The target was a double zinc ribbon protein, or possibly a single domain of one. Its binding site combined a helical face with a neighboring stretch of strand and loops.

Target sequence: MEKYVKYCPFCDKFYSRWDTLCAFCIRDLILYENWTRMKEREQYDWKAKTNPKRNISEIDKEHLKKIQLKATEFDTQYRADLEEKEHPKYVPKCPTCGSPDLEKIGTASKVLDVAFWGFASGKVKKTFHCKNCGYEW

Starting sequence of the 64-residue, three-helix minibinder: SEMRRRLRMMMKELLRRLEAAHFPPDIIALTRYLLHEVENDPDVDLDESEHLYYYAASQFRRAQ

This is the structural model for those sequences.
């Protein structure tokens, strides 16, 4: 048995040590080791005071819609980047001029941060710079 | 921060479970985006991120 296993006594489901709520009943989890050390009365009392998190799924629908849109845009780019990584024979091209002469920016920012503009410029996150026309995206 | 570290680990595990269970793309996208923000945006609202994490986790119930 793995150390630090989380457990939901209501659903009889096991979780990783990083989980805090049961995915089924939305109640607090307990370390399985601690649960098994409890006497029957202690287990009963623990369950009796452990209630579903009433407001965990209550969220501003307008705000959620906004976040979901951003998440979808991010996921689309993430999958596109993953596709390029797995098929390196395709050379990315500048969306403005079509040049393959590109340089990645941001991914090596720790190594290349000798030019010190981040705090004043508000740190615009761009990935590529076209060496041919200067367009960045 | 301790909260940022815990959120990062919780989101990574939720994402793993969602992908393994073939959950709808919108919940997977939301979870991946939240993880990205927690990892990369020092100004992210960690309380909001946690609230959104538990929303995504509650959708995991659909697998049952």
């Amino acid at each position: 048995m793995e150390k630090y296993v989380k457990y939901c006594p209501f659903c009889d489901k096991f979780y990783s040590r990083w989980d805090t709520l049961c995915a089924f009943c939305i109640r607090d989890l307990i370390l399985y080791e601690n649960w098994t050390r409890m006497k029957e009365r202690e287990q009963y009392d623990w369950k009796a005071k452990t209630n579903p998190k009433r407001n965990i799924s209550e969220i501003d629908k307008e705000h959620l819609k906004k976040i979901q849109l951003k998440a979808t845009e991010f996921d689309t780019q993430y999958r596109a980047d993953l596709e390029e990584k797995e098929h390196p024979k395709y050379v990315p091209k500048c969306p403005t001029c079509g040049s393959p002469d590109l340089e990645k920016i941001g991914t090596a920012s720790k190594v290349l941060d000798v030019a010190f503009w981040g705090f004043a410029s508000g740190k615009v996150k761009k990935t590529f710079h076209c060496k041919n026309c200067g367009y960045e995206w | 921060s301790e909260m940022r570290r815990r959120l990062r680990m919780m989101m990574k595990e939720l994402l793993r479970r969602l992908e393994a269970a073939h959950f709808p793309p919108d919940i997977i996208a939301l979870t991946r985006y939240l993880l990205h923000e927690v990892e990369n945006d020092p100004d992210v609202d960690l309380d909001e991120s946690e609230h959104l994490y538990y929303y995504a986790a509650s959708q995991f119930r659909r697998a049952q």

All structures and outcomes here came from computation rather than experiment. Each variant was compared with the baseline, the best design up to that point. Swaps refer to the binder, and the residues they touched belong to the target.

Ala29His + Arg32Tyr altered helix 2, where Ala29 rested on the target's Asp75 and Arg32 formed a salt bridge with it while lying against Phe74 and Tyr78. The pair was predicted to worsen binding greatly. No reliable pose emerged. Tyrosine cannot replace the charge pairing, and histidine may have crowded a spot suited to alanine.

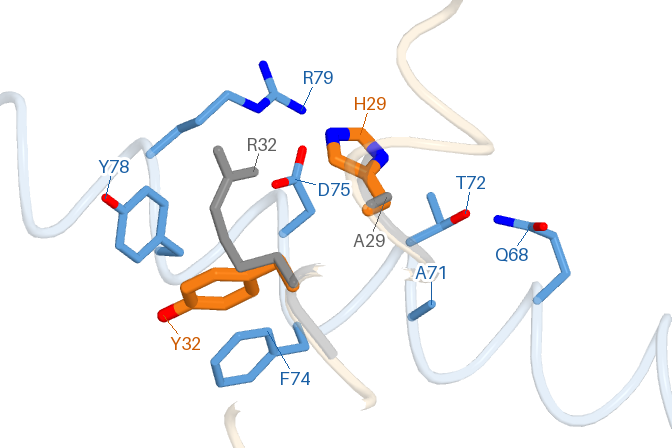
Arg32Tyr and Ala29His overlaid on the baseline pose near target Phe74, Asp75 and Tyr78, with old side chains gray, new ones orange and target residues blue. Only one of the repeated predictions is pictured each time, with dashes for its possible hydrogen bonds; the text follows the consensus of the predictions, so the two can differ.

Asn40Val + Arg61Asp replaced a helix 2 residue with no steady partner and a helix 3 arginine that lay against the target's Phe24 and hydrogen-bonded to its backbone. The model treated this as a downgrade to binding. Neither new residue held a contact, the pose shifted, and binder Met9 left target Trp18. Aspartate probably lacked both the reach and the hydrogen-bond donor of arginine.

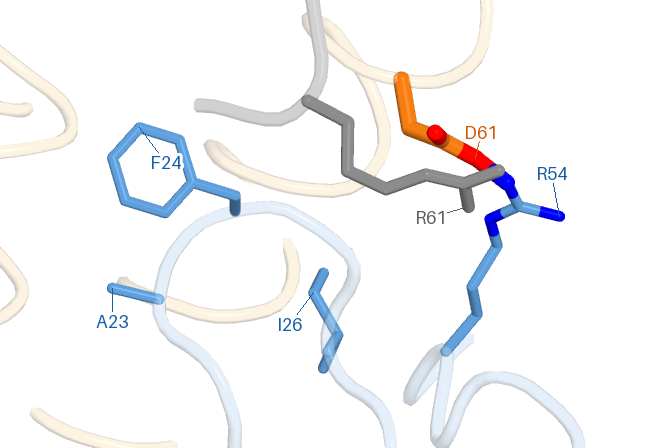
Arg61Asp beside target Ala23 and Phe24.

Tyr33Asp + His36Asn + Tyr54Val changed three rings. Tyr33 lay across the target's Ile67, Lys70, Ala71 and Phe74, His36 also touched Phe74, and Tyr54 in helix 3 met Leu21 and hydrogen-bonded to Thr20. The combination was strongly unfavorable for predicted binding. The complex could not be placed confidently, plausibly because smaller side chains left greasy surface uncovered.

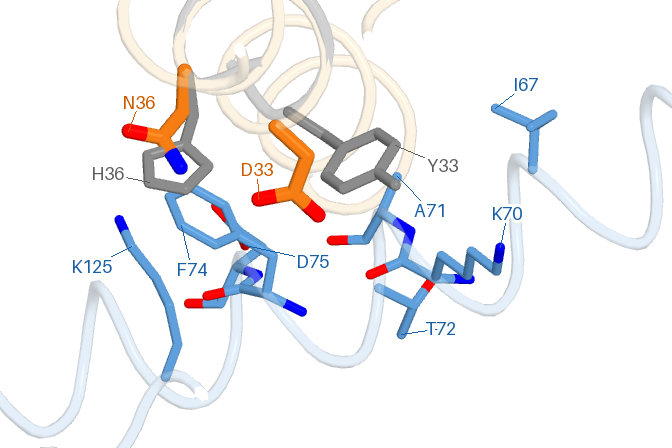
Tyr33Asp and His36Asn overlaid on the baseline pose near target Ile67, Lys70, Ala71 and Phe74.

Arg17Leu + Arg32Lys + Asn40Tyr involved a helix 1 contact with the target's Tyr15, the salt bridge to Asp75, and the unengaged position 40. Computed binding was judged far worse, with no dependable pose. Lysine keeps the charge but lacks arginine's flat, stackable tip, although the other swaps could equally have been responsible.

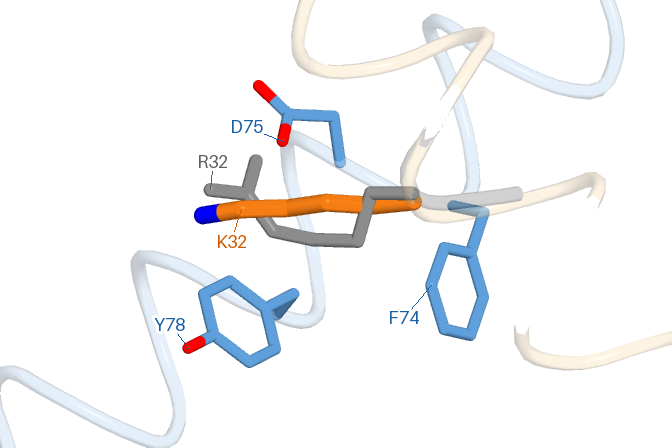
Arg32Lys overlaid on the baseline pose near target Phe74, Asp75 and Tyr78.

Met9Leu + Ala57Leu changed a helix 1 residue on the target's Trp18 and a helix 3 residue that grazed Ala23. Predicted affinity seemed about the same, and the baseline stayed. Leu9 kept its partner, Leu57 and binder Ser58 settled on Ala23, and Arg61 gained a hydrogen bond to the backbone of target Phe14. These additions apparently brought little net benefit.

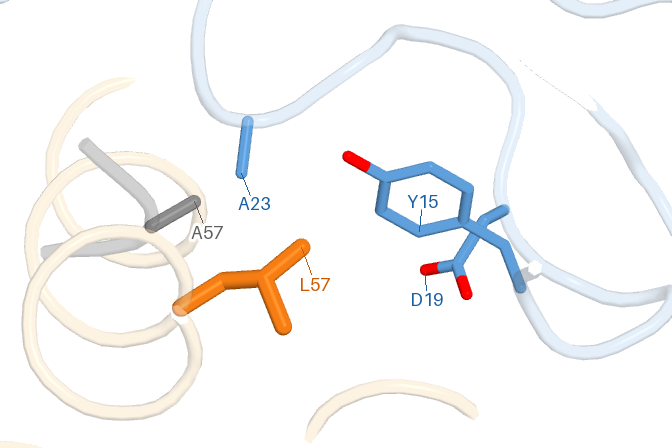
Ala57Leu near target Tyr15, Asp19 and Ala23.

Ala57Glu + Arg61Glu + Gln64Arg reworked the binder's C-terminal end, where Ala57 brushed the target's Ala23 and the other two touched Phe24. These swaps were expected to weaken binding. The pose became uncertain. As with Asp61, negative charge may have suited this largely nonpolar patch poorly.

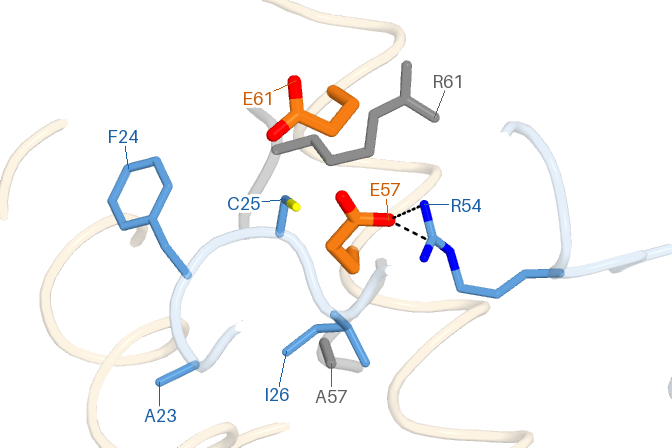
Arg61Glu and Ala57Glu near target Ala23 and Phe24.

Asp26Lys + Tyr55Arg replaced a helix 2 residue whose backbone hydrogen-bonded to the target's Gln68 and a helix 3 ring resting on Ile59 and Leu64. In the prediction, this was a major downgrade. No convincing arrangement was found, perhaps because a charged group now faced two aliphatic side chains.

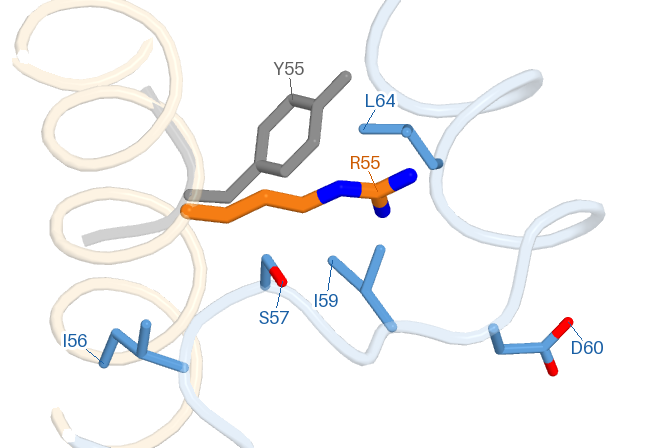
Tyr55Arg overlaid on the baseline pose near target Ile59 and Leu64.

Met9His + His36Ser + Tyr55Leu touched all three helices, at contacts with the target's Trp18, Phe74, and Ile59 and Leu64, respectively. The set was highly unfavorable for modelled binding and gave no trustworthy pose. Leucine preserved hydrophobicity at position 55 but not the ring's breadth, though its effect was inseparable from the others.

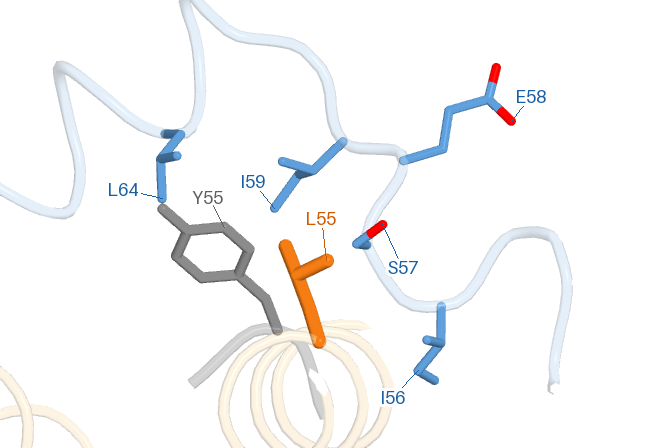
Tyr55Leu overlaid on the baseline pose near target Ile59 and Leu64.

His36Leu + Gln64Trp exchanged the binder's contacts with target Phe74 and Phe24 for more hydrophobic residues. Predicted binding was judged much poorer. The binder had no well-defined placement, suggesting that greasiness could not substitute for fit beside these rings.

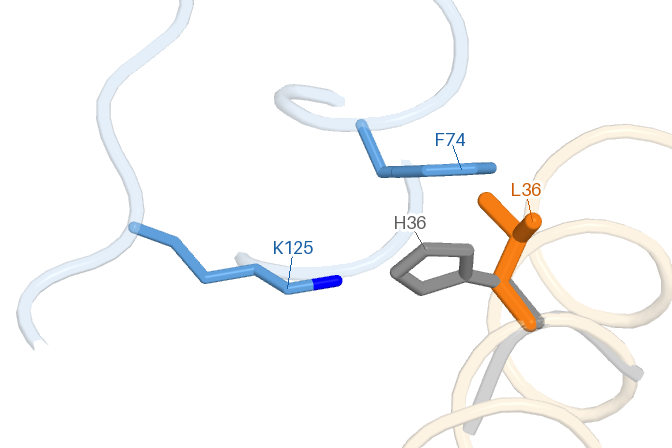
His36Leu overlaid on the baseline pose beside target Phe74.

Glu13Asp + Leu30Ser shortened a helix 1 residue that skimmed the target's Asp19 and a helix 2 residue lying on Ala71. Computed affinity appeared far lower, and the pose was unresolved. Serine may have removed useful nonpolar packing, and both replacements favor helices less than the originals.

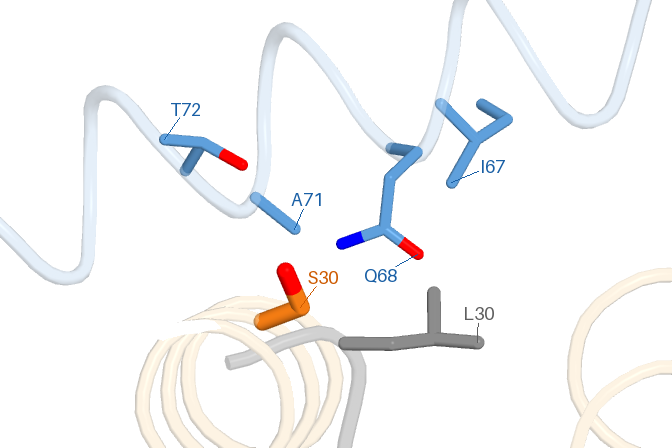
Leu30Ser overlaid on the baseline pose near target Ile67, Gln68 and Ala71.

Tyr54Gln + Tyr55Val + Gln64Tyr altered the adjacent tyrosines, which covered the target's Thr20, Leu21, Ile59 and Leu64, along with the terminal contact on Phe24. The trio was predicted to impair binding severely. No firm pose resulted, and a ring at the tail evidently could not compensate for two removed from helix 3.

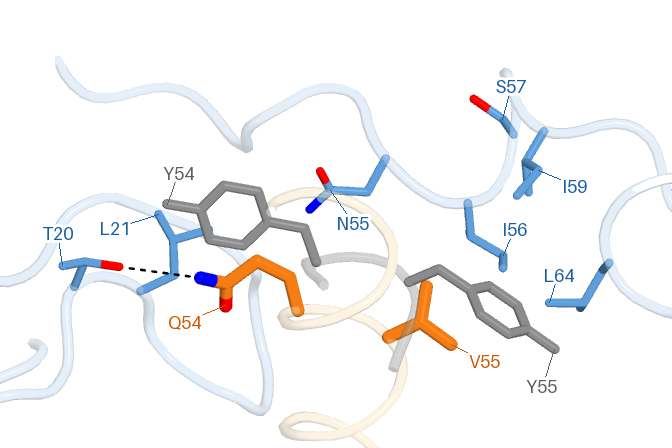
Tyr54Gln and Tyr55Val near target Thr20, Leu21, Ile59 and Leu64.

His51Arg + Arg61Tyr changed helix 3 residues that touched the target's Ile59 and Phe24. This counted as a predicted upgrade and became the baseline. Arg51 reached Ser57 as well as Ile59, while Tyr61 lay against Tyr15 and Phe24 and hydrogen-bonded through its backbone to Lys13. Binder Arg17, Tyr54 and Arg62 also picked up target Ser16, Ala23 and Phe24, respectively. Aromatic packing and longer reach may both have helped.

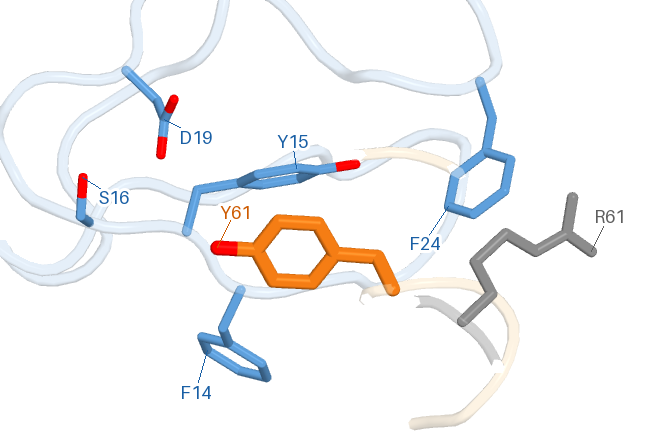
Arg61Tyr near target Tyr15 and Phe24, with the old binder overlaid on the new pose.

Asp26Asn + Arg62Ala neutralized the residue bonded to the target's Gln68 and trimmed one resting on Phe24. The pair was favorable for computed binding and was carried forward. Asn26 kept the backbone hydrogen bond and Ala62 still touched Phe24, so the contacts did not explain the gain.

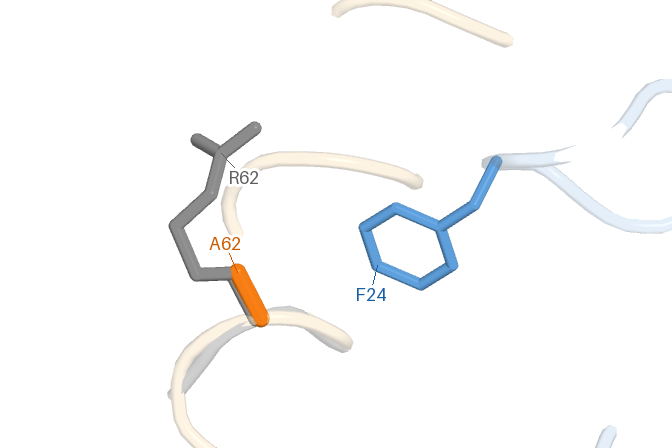
Arg62Ala beside target Phe24.

Asn26Ser + Arg51Gln revisited the contact with the target's Gln68 and the one with Ser57 and Ile59. Modelled binding was judged far worse. Ser26 retained the backbone bond, whereas Gln51 only grazed its partners. That pointed to lost packing at position 51, without clearing the serine.

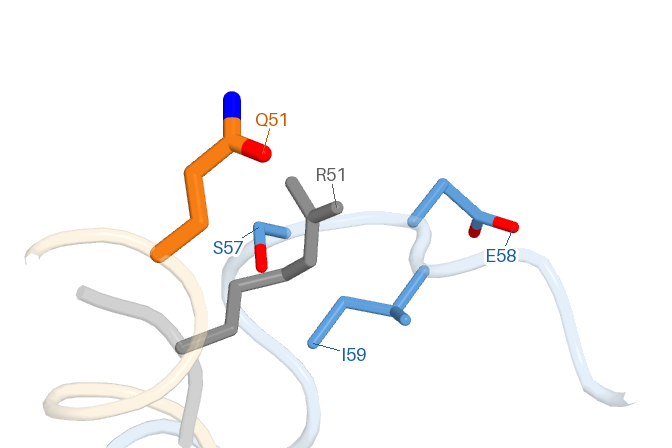
Arg51Gln near target Ser57 and Ile59.

Arg6Gln + Glu48Asp + Ser58His changed a helix 1 residue that skimmed the target's Thr20, a helix 3 residue hydrogen-bonded to His63, and another that brushed Ala23 and Phe24. Predicted affinity seemed higher, and all three swaps entered the baseline. Gln6 met Thr20 and hydrogen-bonded to the Trp18 backbone, Asp48 kept its bond, and His58 settled onto Ala23 and Phe24. Firming up two marginal contacts probably outweighed binder Ala29's loss of a contact with target Ala71.

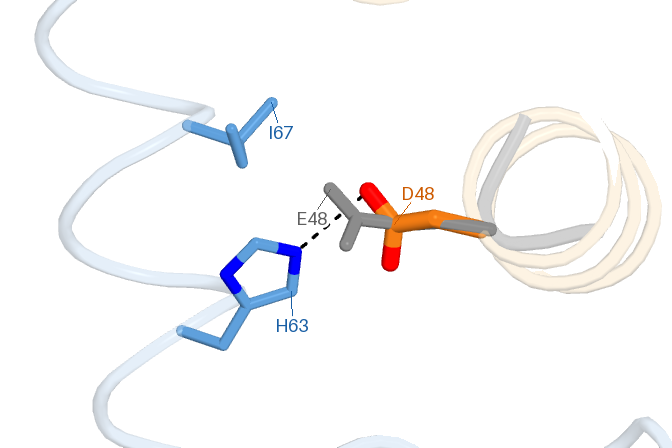
Glu48Asp near target His63 and Ile67.

Glu50Trp + Leu52Trp replaced a helix 3 salt bridge to the target's Arg54 and a leucine seated against Ile59 and Ile67. The pair was expected to weaken binding sharply. No credible pose remained. The charge pair was necessarily lost, and tryptophan may have overfilled the leucine's space.

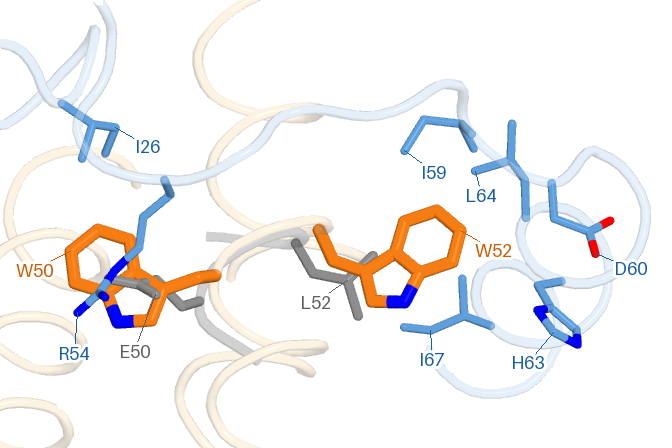
Leu52Trp and Glu50Trp overlaid near target Arg54, Ile59 and Ile67.

Leu30Tyr + Leu52Ile changed a leucine that by then only skimmed the target's Ile67, Gln68 and Ala71, and the one against Ile59 and Ile67. The model rated this a large downgrade. Ile52 kept both partners and Tyr30 pressed on Leu64, Ile67 and Gln68, but binder Asn26 lost its backbone bond to Gln68. The larger ring may have displaced the start of helix 2.

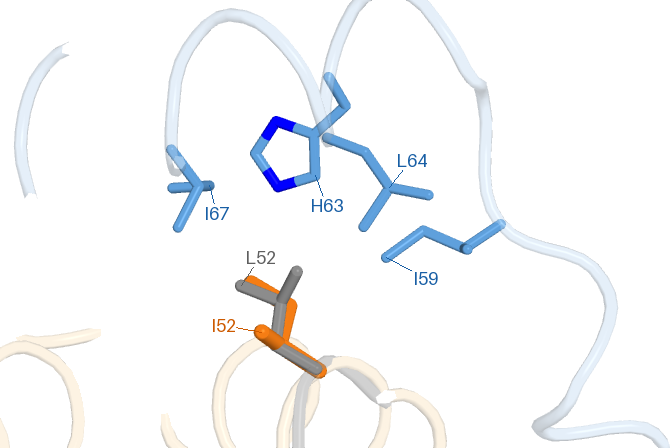
Leu52Ile near target Ile59 and Ile67.

The best design overall carried Arg6Gln + Asp26Asn + Glu48Asp + His51Arg + Ser58His + Arg61Tyr + Arg62Ala. It had a confidently modelled interface and was predicted to bind far better than the starting design.

Final sequence: SEMRRQLRMMMKELLRRLEAAHFPPNIIALTRYLLHEVENDPDVDLDDSERLYYYAAHQFYAAQ

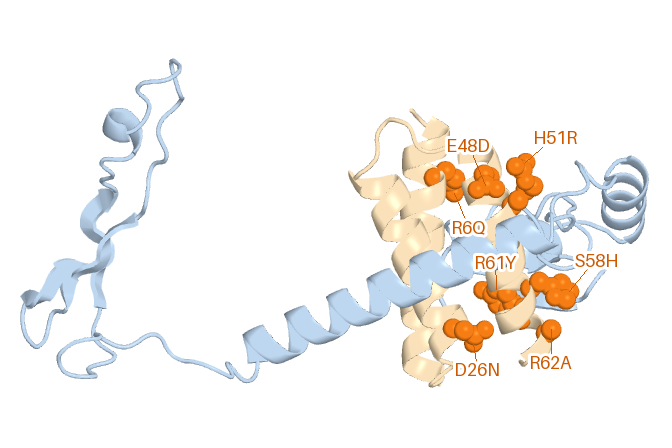
The final complex, with the target pale blue, the binder pale orange and side chains that differ from the start as orange spheres.

Because swaps always came in groups, preferences at single positions remained inferences. On the target's helical face, the predictions favored binder Tyr33 across Ile67 to Phe74, His36 beside Phe74, and Arg32 paired with Asp75 next to a small Ala29. They also favored leucines at binder positions 30 and 52, Tyr55 over target Ile59 and Leu64, and an intact backbone bond from Asn26 to target Gln68.

Toward the strand and loops, they favored rings at binder positions 54, 58 and 61, covering target Leu21, Ala23, Phe24 and Tyr15, with alanine sufficient at 62. Binder Gln6, Met9 and Met10 gathered around target Trp18, Arg51 reached Ile59, and acidic residues at 48 and 50 met His63 and Arg54. The predictions disfavored variants that removed the tyrosines at 33, 54 or 55, placed an acid at 61, or put bulky rings in place of either leucine.